# A nanobody against a DUF1801 domain-containing protein

The target, a DUF1801 domain-containing protein from Anaerolineae: MSEKTQEVDEYLENLAPERQAALAKLRSLVFEVTPDAVETMKYRMPTYEYGDGVLCAFASQKHYMSLYMDTDIVEKHREELTGLSIGKSCIRFKKMDQLPLDTIKRMLEETAQMRRSAV

The starting nanobody: DVQLVESGGGLVQAGGSLGLSCAASGTIFDFIVVGWYRQAPGKQREMVATSIDPDSTYYADSAKGRFTISRDNAKNTVYLQMNSLKPEDTAVYYCNYDNLGRPRGDSNYWGQGTQVTVSS

In silico complex, binder last:
Amino acid sequence: MSEKTQEVDEYLENLAPERQAALAKLRSLVFEVTPDAVETMKYRMPTYEYGDGVLCAFASQKHYMSLYMDTDIVEKHREELTGLSIGKSCIRFKKMDQLPLDTIKRMLEETAQMRRSAV
Amino acid sequence: DVQLVESGGGLVQAGGSLGLSCAASGTIFDFIVVGWYRQAPGKQREMVATSIDPDSTYYADSAKGRFTISRDNAKNTVYLQMNSLKPEDTAVYYCNYDNLGRPRGDSNYWGQGTQVTVSS
């Protein structure tokens, strides 16, 4: 059973419909990959923890949505994320169809393995 | 790895203004939750301002309307502009850098602090 929180439910409910749908899809993908992920609100944004650290976090910002992921995993997959504004650990997007979801899923899977193996 | 150096502290009269800066090295500011915290003598360290990114910031109630956090990514520097200062703002001010894309042992860094003293 996923450990979805009321705080994140409320965060999503307060977003414009298209952003709500986008971030709810990411939320579902996190639990599809890692059913045991712990969902919290950290820095007032949905944050997912597993093993020794953060699996990912995401937020609706003023002009875009942000997806935060492991720095080494972002670098490994950088060329599969072309066309997006990408920092060391931050992937910025304005619409869900800009994200290559198969790539994001693999990145989450690899991150979960790293967080589990570090113990 | 990451070093944070605060500057801009000092002595200021109540009602005055002061600008703090925090220069980061070792890691690029493109990500990362940045915050200003303060600790007065005998008190717990408390959040003053947080920037999730350049367009998303929030403040402690005691700082709202008076303090502004901002960033200059080209200089890897974050700022805290403090206006309408009060004696109760007297504290050591610290910047904090939290890279959520790193494991817990390598994600969270603090500067050494800069003293702000507000005289009545």
């Amino acid at each position: 059973m996923s450990e979805k929180t009321q705080e994140v439910d409320e965060y999503l409910e307060n977003l414009a419909p298209e952003r709500q749908a986008a971030l709810a899809k990411l939320r579902s993908l996190v639990f599809e990959v890692t059913p045991d992920a712990v969902e919290t609100m950290k820095y007032r944004m949905p944050t997912y923890e597993y093993g020794d650290g953060v699996l990912c976090a995401f937020a609706s910002q003023k002009h875009y949505m942000s997806l935060y992921m492991d720095t080494d995993i972002v670098e490994k997959h950088r060329e599969e994320l072309t066309g997006l504004s990408i920092g060391k650990s931050c992937i910025r997007f304005k619409k869900m169809d800009q994200l290559p979801l198969d790539t994001i899923k693999r990145m989450l899977e690899e991150t979960a393995q790293m967080r589990r193996s570090a113990v | 790895d990451v070093q944070l150096v605060e500057s801009g502290g000092g002595l200021v009269q109540a009602g005055g203004s002061l600008g703090l800066s925090c220069a980061a090295s070792g890691t690029i500011f493109d990500f990362i939750v940045v915050g200003w915290y303060r600790q007065a003598p005998g008190k717990q360290r408390e959040m003053v301002a947080t920037s999730i990114d350049p367009d998303s910031t929030y403040y402690a109630d005691s700082a709202k309307g008076r303090f502004t956090i901002s960033r200059d990514n080209a200089k890897n520097t974050v700022y805290l502009q403090m206006n309408s200062l009060k004696p109760e703002d007297t504290a050591v001010y610290y910047c904090n850098y939290d890279n959520l894309g790193r494991p817990r042992g390598d994600s969270n860094y603090w500067g050494q602090g800069t003293q702000v003293t507000v005289s009545s």

Residues are numbered sequentially along each chain, without antibody numbering. The site was mostly loops and strands. The binder's CDR1 lay beside target Lys88, CDR2 and CDR3 shared target Tyr43, and CDR3 reached on to target Glu49 and Asp72. Every structure and outcome here was computed, and no affinity was measured.

## The CDR1 and CDR2 loops

We began with aspartate in place of Ile28, which grazed target Lys88, and leucine in place of Ser56, which hydrogen-bonded to target Gln61. This candidate came out level with the start in the prediction, so the start remained the working design. Both new residues made backbone hydrogen bonds to the same partners, and Leu56 added packing, without evident benefit.

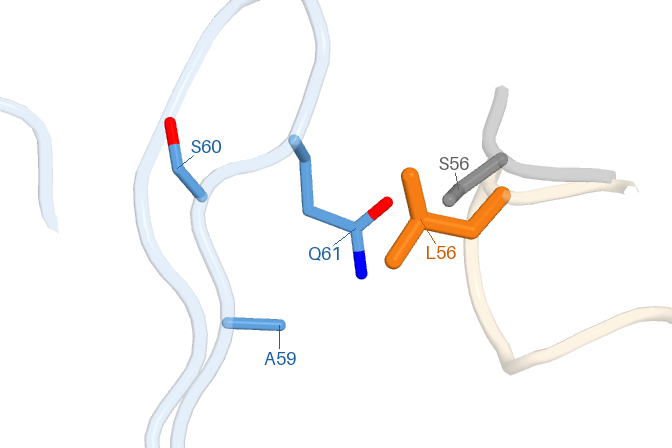
Leucine in place of Ser56 near target Gln61, with the old side chain gray, the new orange and target residues blue. These views use one predicted model apiece and draw its polar contacts as dashes; some don't hold up in repeat predictions, and the text doesn't count them.

Next came tyrosine in place of Phe31, which brushed target Tyr68, Ser89 and Cys90, and valine in place of Ile32, which brushed Ser89. The prediction was again about even. Tyr31 packed against target Cys90 and Arg92 while Val32 lost touch, perhaps an equal trade.

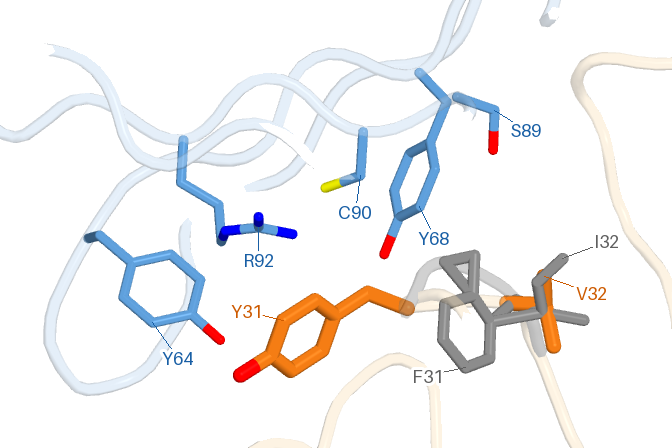
Tyrosine at 31 and valine at 32 near target Ser89, Cys90 and Arg92.

Methionine in place of Thr50, which skimmed target Tyr43, accompanied glutamate in place of Asp98, which packed and hydrogen-bonded there. The pair came out behind. Glu98 kept those contacts, but Met50 found no steady partner and binder Tyr58 left Tyr43, possibly displaced by the longer side chains.

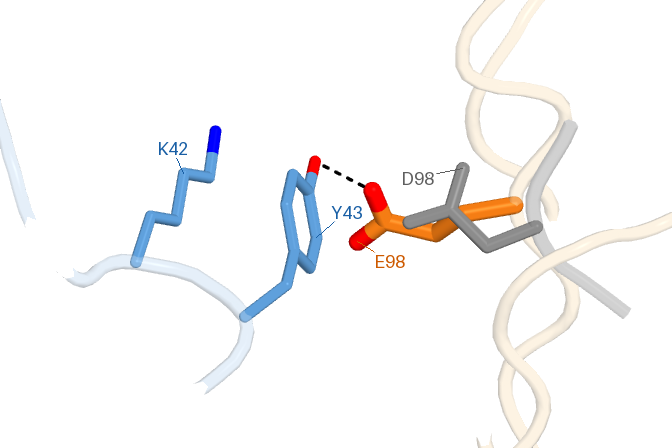
Glutamate in place of Asp98 near target Lys42 and Tyr43.

Then came glycine in place of the loosely touching Phe31, with threonine in place of Ser56, the partner of target Gln61. This candidate came out far ahead in the prediction and became the working design. Thr56 kept the hydrogen bond. Gly31 touched little, but binder Asp30 gained a backbone hydrogen bond with target Lys88 and a salt bridge with Arg92, and binder Ile32 packed on Lys88. Removing the ring may have let CDR1 settle closer, though neither mutation was tested alone.

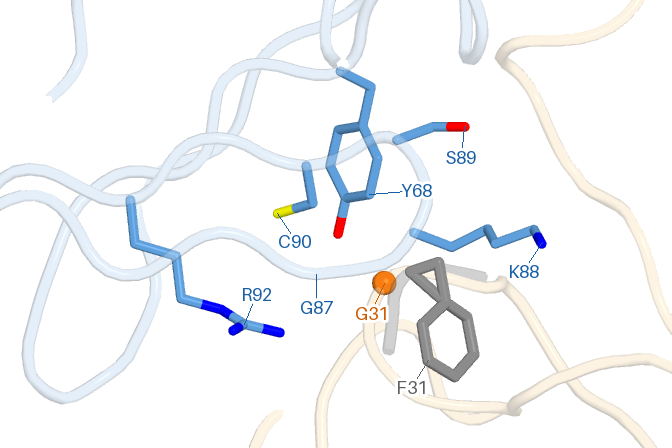
Glycine in place of Phe31 near target Lys88, Ser89 and Arg92.

## Around target Tyr43 and Lys62

One candidate put phenylalanine in place of Val33, which rested on target Tyr43, and tyrosine in place of both Thr56, bonded to target Gln61, and Leu100, nestled against target Lys42, Tyr43 and Tyr68. It fell far behind. Phe33 touched more of the target, but Tyr56 turned to target Arg44, Tyr100 moved to target Val54 and Ala57, and binder Asp53 lost its packing. The rings probably crowded the interface.

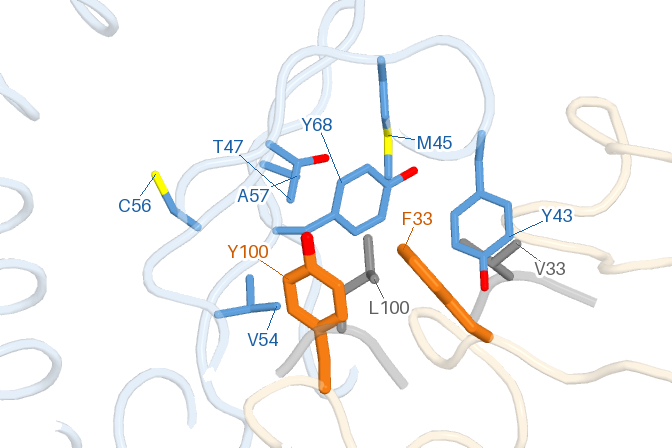
Tyrosine at 100 and phenylalanine at 33 near target Tyr43, Val54 and Tyr68.

We then had isoleucine in place of Val33 and valine in place of Asp98. Both originals touched target Tyr43, and Asp98 now also paired with target Lys42. The prediction barely moved. Ile33 additionally reached target Met45, perhaps offsetting the salt bridge and hydrogen bond that Val98 could not make.

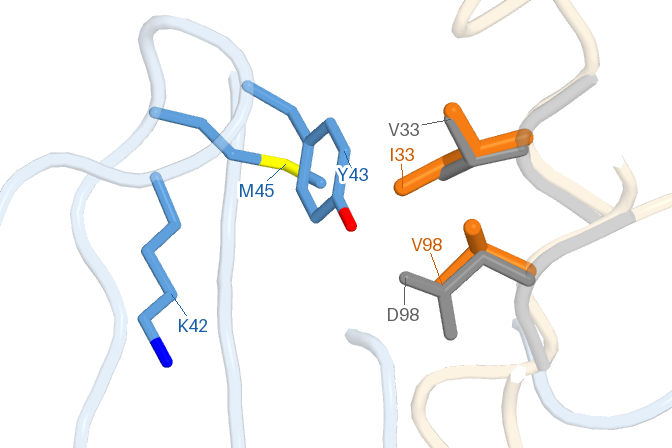
Isoleucine at 33 and valine at 98 near target Lys42, Tyr43 and Met45.

Threonine in place of Ile32, which lay on target Lys88, came with glutamate in place of Asp55, which lay on target Lys62. The candidate came out level. Both contacts survived, and Glu55 hydrogen-bonded to target His63, possibly balancing binder Asp53's lost salt bridge to target Arg92.

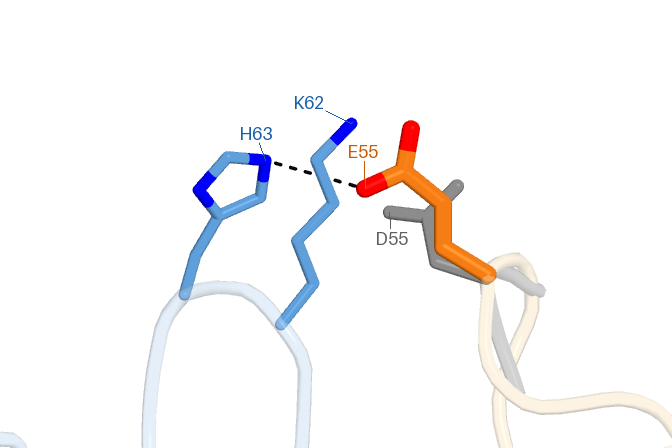
Glutamate in place of Asp55 near target Lys62 and His63.

Those same lysine contacts were changed by proline in place of Ile32 and leucine in place of Asp55, alongside phenylalanine in place of Leu100, beside target Tyr43. The prediction put this far behind. The pose shifted: Phe100 spread across more of the target, Leu55 moved to target Arg92, Pro32 lost contact, and binder Asp30 lost its backbone bond and Arg92 bridge. Broader packing apparently could not compensate for dislodging CDR1.

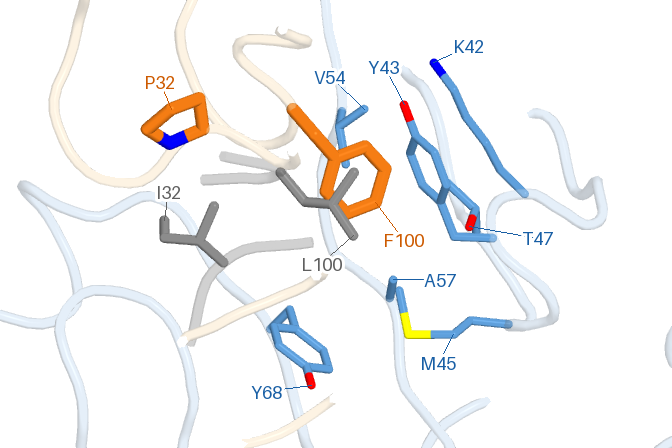
Phenylalanine at 100 and proline at 32 near target Tyr43, Met45 and Val54.

Isoleucine in place of Val33 and valine in place of Asp98 returned beside target Tyr43, now with glutamate in place of Asp106, which had no steady partner. Once more the result was a tie. Glu106 found no partner either, suggesting that this position mattered little.

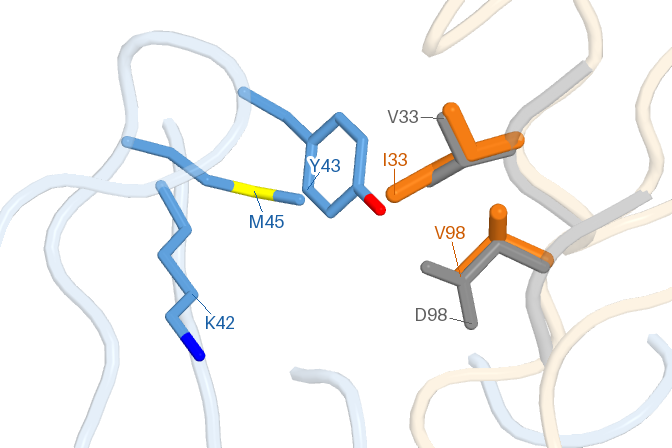
Isoleucine at 33 and valine at 98 beside target Tyr43 and Met45.

## Around target Tyr68 and Thr71

The next candidate had asparagine in place of the lightly touching Gly31, phenylalanine in place of Asp53, which engaged target Gln61, Tyr64 and Arg92, and alanine in place of Gly101, whose backbone bonded to target Thr71. It came out far behind. Ala101 kept a bond to Thr71, but Phe53 moved to target Tyr68 and Cys90, Asn31 made no steady contact, and CDR1 lost its hold on target Lys88 and Arg92. Added bulk plausibly undid that close fit.

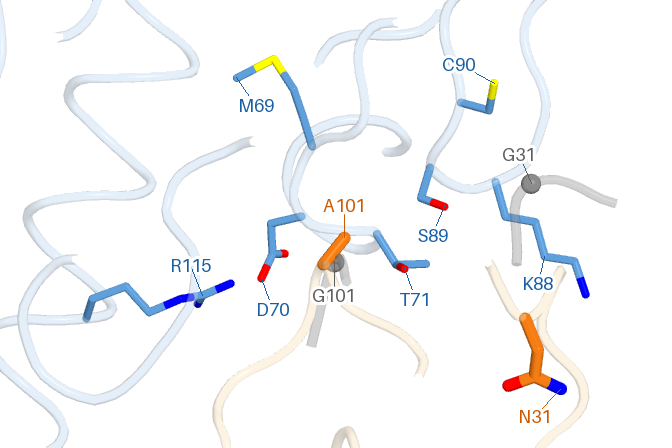
Alanine at 101 and asparagine at 31 near target Asp70, Thr71 and Lys88.

Leucine in place of Tyr58 and glycine in place of Tyr59, which respectively packed on and grazed target Arg44, joined asparagine in place of Leu100. Tyr58 and Leu100 both leaned on target Tyr43. This landed far behind, and the binder could not be placed with confidence. Losing so much hydrophobic surface was a possible cause.

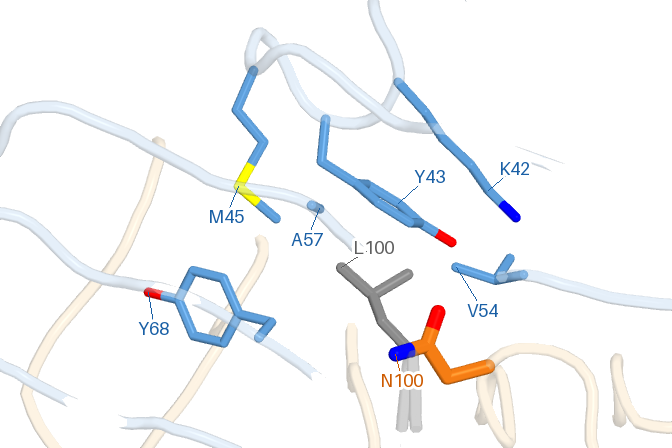
Asparagine in place of Leu100 near target Lys42, Tyr43 and Tyr68.

Another candidate carried isoleucine in place of Phe29, which had no steady contact, isoleucine in place of Val33, on target Tyr43, and valine in place of Ile52, which touched target Tyr43, Met45 and Tyr68. It came out ahead in the prediction and became the working design. Ile33 packed on Tyr43 and Tyr68, Val52 kept only Met45, and Ile29 remained without a partner. Growing one side chain while trimming another may have improved the fit, but no single mutation could be credited.

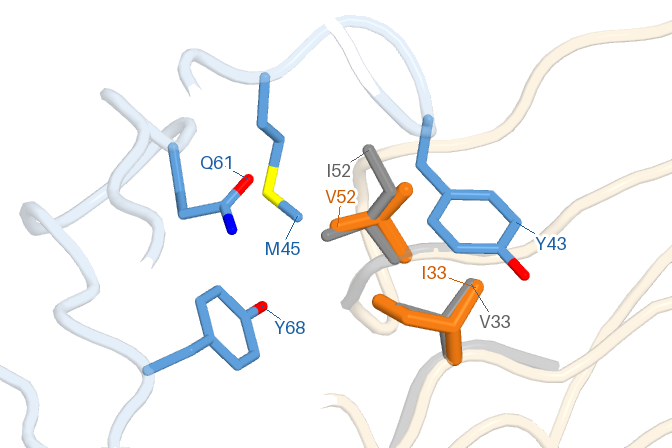
Valine at 52 and isoleucine at 33 near target Tyr43, Met45 and Tyr68.

We then saw tyrosine in place of Asp53, bonded to target Tyr64, and phenylalanine in place of both Leu100, against target Tyr43, and Gly101, bonded to target Thr71. The candidate trailed by a wide margin. The rings found many neighbors, but the pose shifted, the Tyr64 and Thr71 bonds vanished, and binder Asp30 let go of target Lys88 and Arg92. Again, crowding seemed likely.

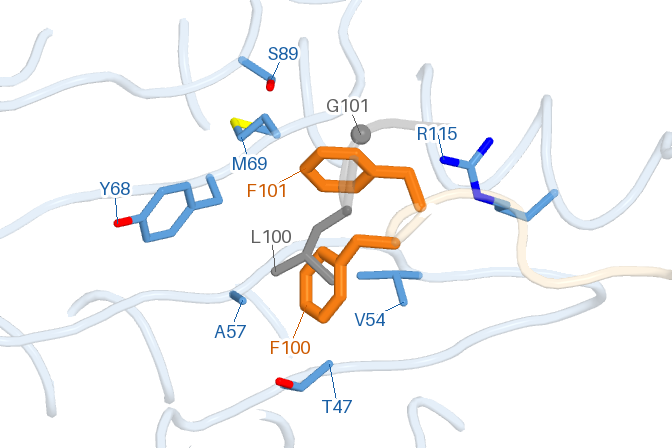
Phenylalanine at 100 and 101 near target Val54, Tyr68 and Met69.

Within CDR3 came glutamate in place of Gly101, lysine in place of Arg102 and tyrosine in place of Pro103, whose target partners were Thr71, Asp72 and Arg115 respectively. These came out behind. Glu101 still bonded to Thr71 but sat near target Asp70, probably repelling it. Lys102 lost the salt bridge, and Tyr103 moved onto target Glu49, which binder Arg104 no longer bridged.

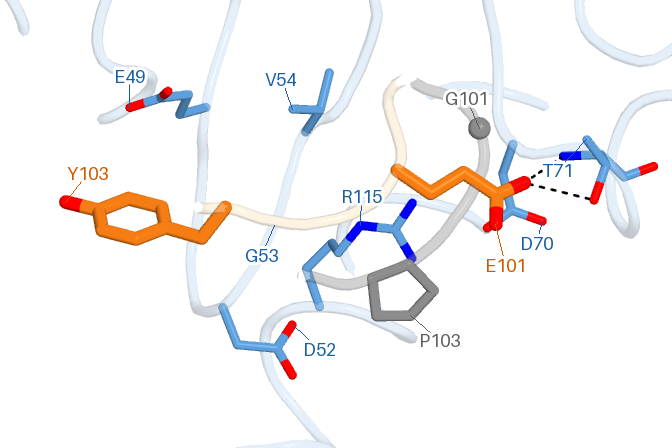
Glutamate at 101 and tyrosine at 103 near target Glu49, Asp70 and Thr71.

## Target Met45, Lys88 and Ser89

Leucine in place of Ile28, on target Lys88, was combined with phenylalanine in place of Ile33, on target Tyr43 and Tyr68, and alanine in place of Val52, on target Met45. The prediction left this far behind. Phe33 reached Met45, but Leu28 and Ala52 hardly touched anything, and binder Tyr58 and Leu100 lost packing. The ring may have pushed its neighbors away.

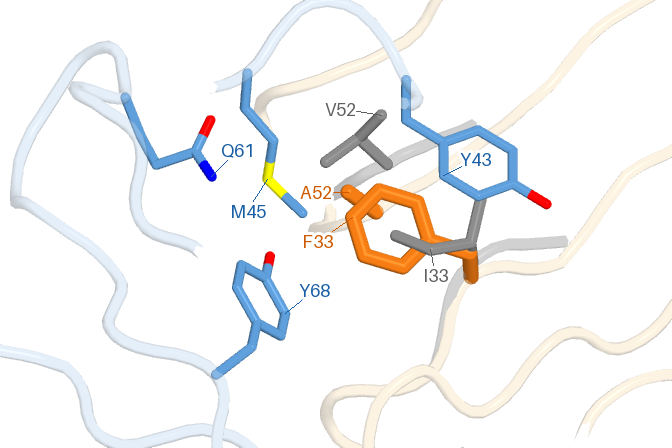
Phenylalanine at 33 and alanine at 52 near target Tyr43, Met45 and Tyr68.

Next were methionine in place of Val52, on target Met45, tryptophan in place of Asp98, bonded to target Tyr43, and glutamine in place of Asn99, bonded to target Thr71 and Ser89. They came out far behind. Met52 kept its contact, but Trp98 and Gln99 only packed, and binder Tyr58 and Leu100 left Tyr43, perhaps displaced by the tryptophan.

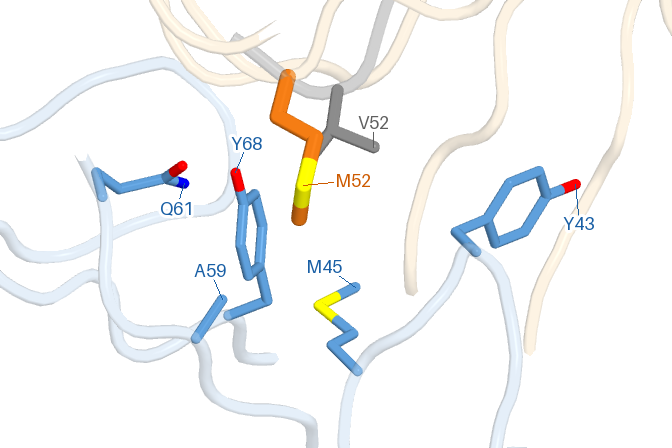
Methionine in place of Val52 near target Tyr43 and Met45.

Glutamine in place of Asp55, on target Lys62, was paired with leucine in place of Asn99, the partner of target Thr71 and Ser89. This candidate came out behind. Gln55 behaved like the glutamate tolerated earlier, so suspicion fell on Leu99, whose side chain could not hydrogen-bond.

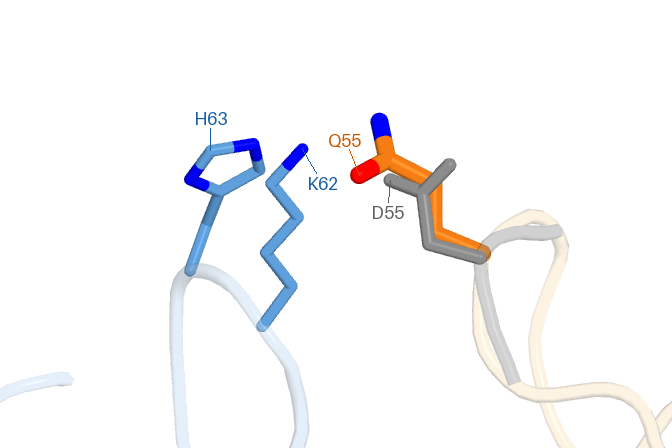
Glutamine in place of Asp55 near target Lys62 and His63.

Valine in place of Ile28, on target Lys88, came with serine in place of Thr50, skimming target Tyr43, and glycine in place of Tyr58, on target Tyr43 and Arg44. The result was far behind. Val28 and Ser50 both packed, but Gly58 lost contact and binder Gly101 released target Thr71. The missing ring was the likeliest cause.

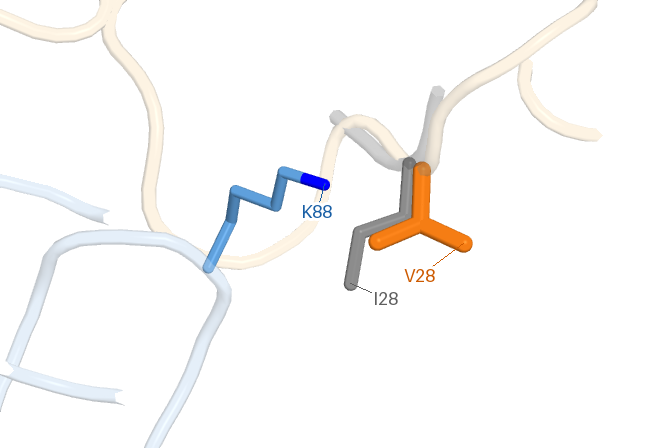
Valine in place of Ile28 near target Lys88.

Arginine in place of Gly31, close to target Lys88 and Arg92, accompanied glycine in place of Asn99, bonded to target Thr71 and Ser89. This came out far behind, with no reliable placement. A bulky positive group near those basic residues, or the missing amide, could have been responsible.

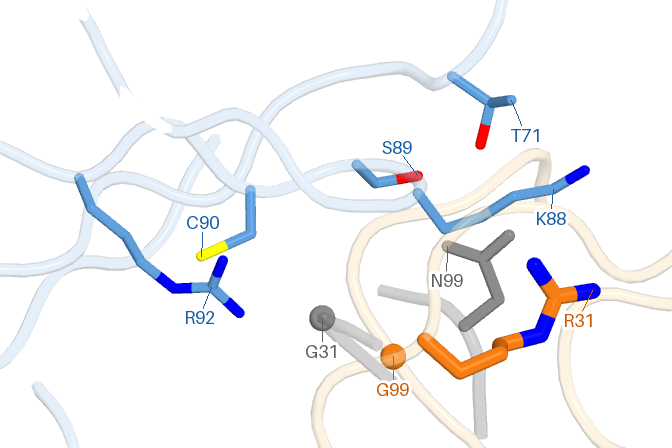
Arginine at 31 and glycine at 99, laid onto the earlier pose, near target Thr71, Lys88 and Arg92.

## The interface as a whole

The best design, far ahead of the start and with a confidently predicted interface, carried Ile29, Gly31, Ile33, Val52 and Thr56: DVQLVESGGGLVQAGGSLGLSCAASGTIIDGIIVGWYRQAPGKQREMVATSVDPDTTYYADSAKGRFTISRDNAKNTVYLQMNSLKPEDTAVYYCNYDNLGRPRGDSNYWGQGTQVTVSS

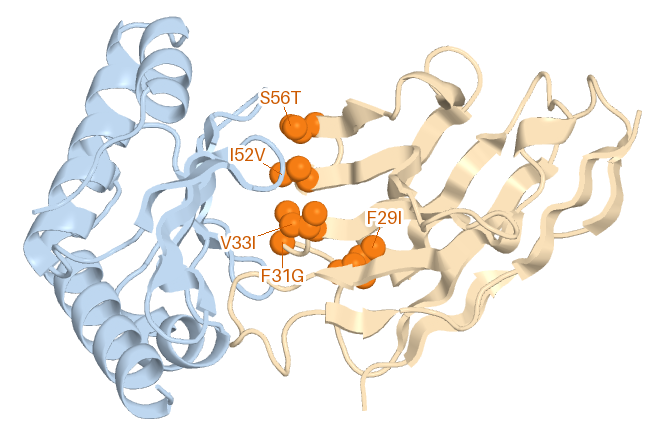
The final complex, with the target pale blue, the binder pale orange and side chains differing from the start as orange spheres.

The predictions favored moderate aliphatic side chains at binder positions 33, 52 and 100 against the target's Tyr43, Met45 and Tyr68, with binder Tyr58 covering Tyr43 and Arg44. They favored glycine at 31, with Asp30 engaging target Lys88 and Arg92. Binder Asp53, Thr56, Asn99 and Gly101 supplied hydrogen bonds, while Arg102 and Arg104 met target Asp72 and Glu49. Positions 55, 98 and 106 tolerated some modest changes.

The predictions argued against new rings at 33, 53, 98, 100 or 101, acid near target Asp70, and loss of Tyr58 or Asn99, although all were tested only in combinations. A close fit that preserved the polar contacts fared better than added bulk.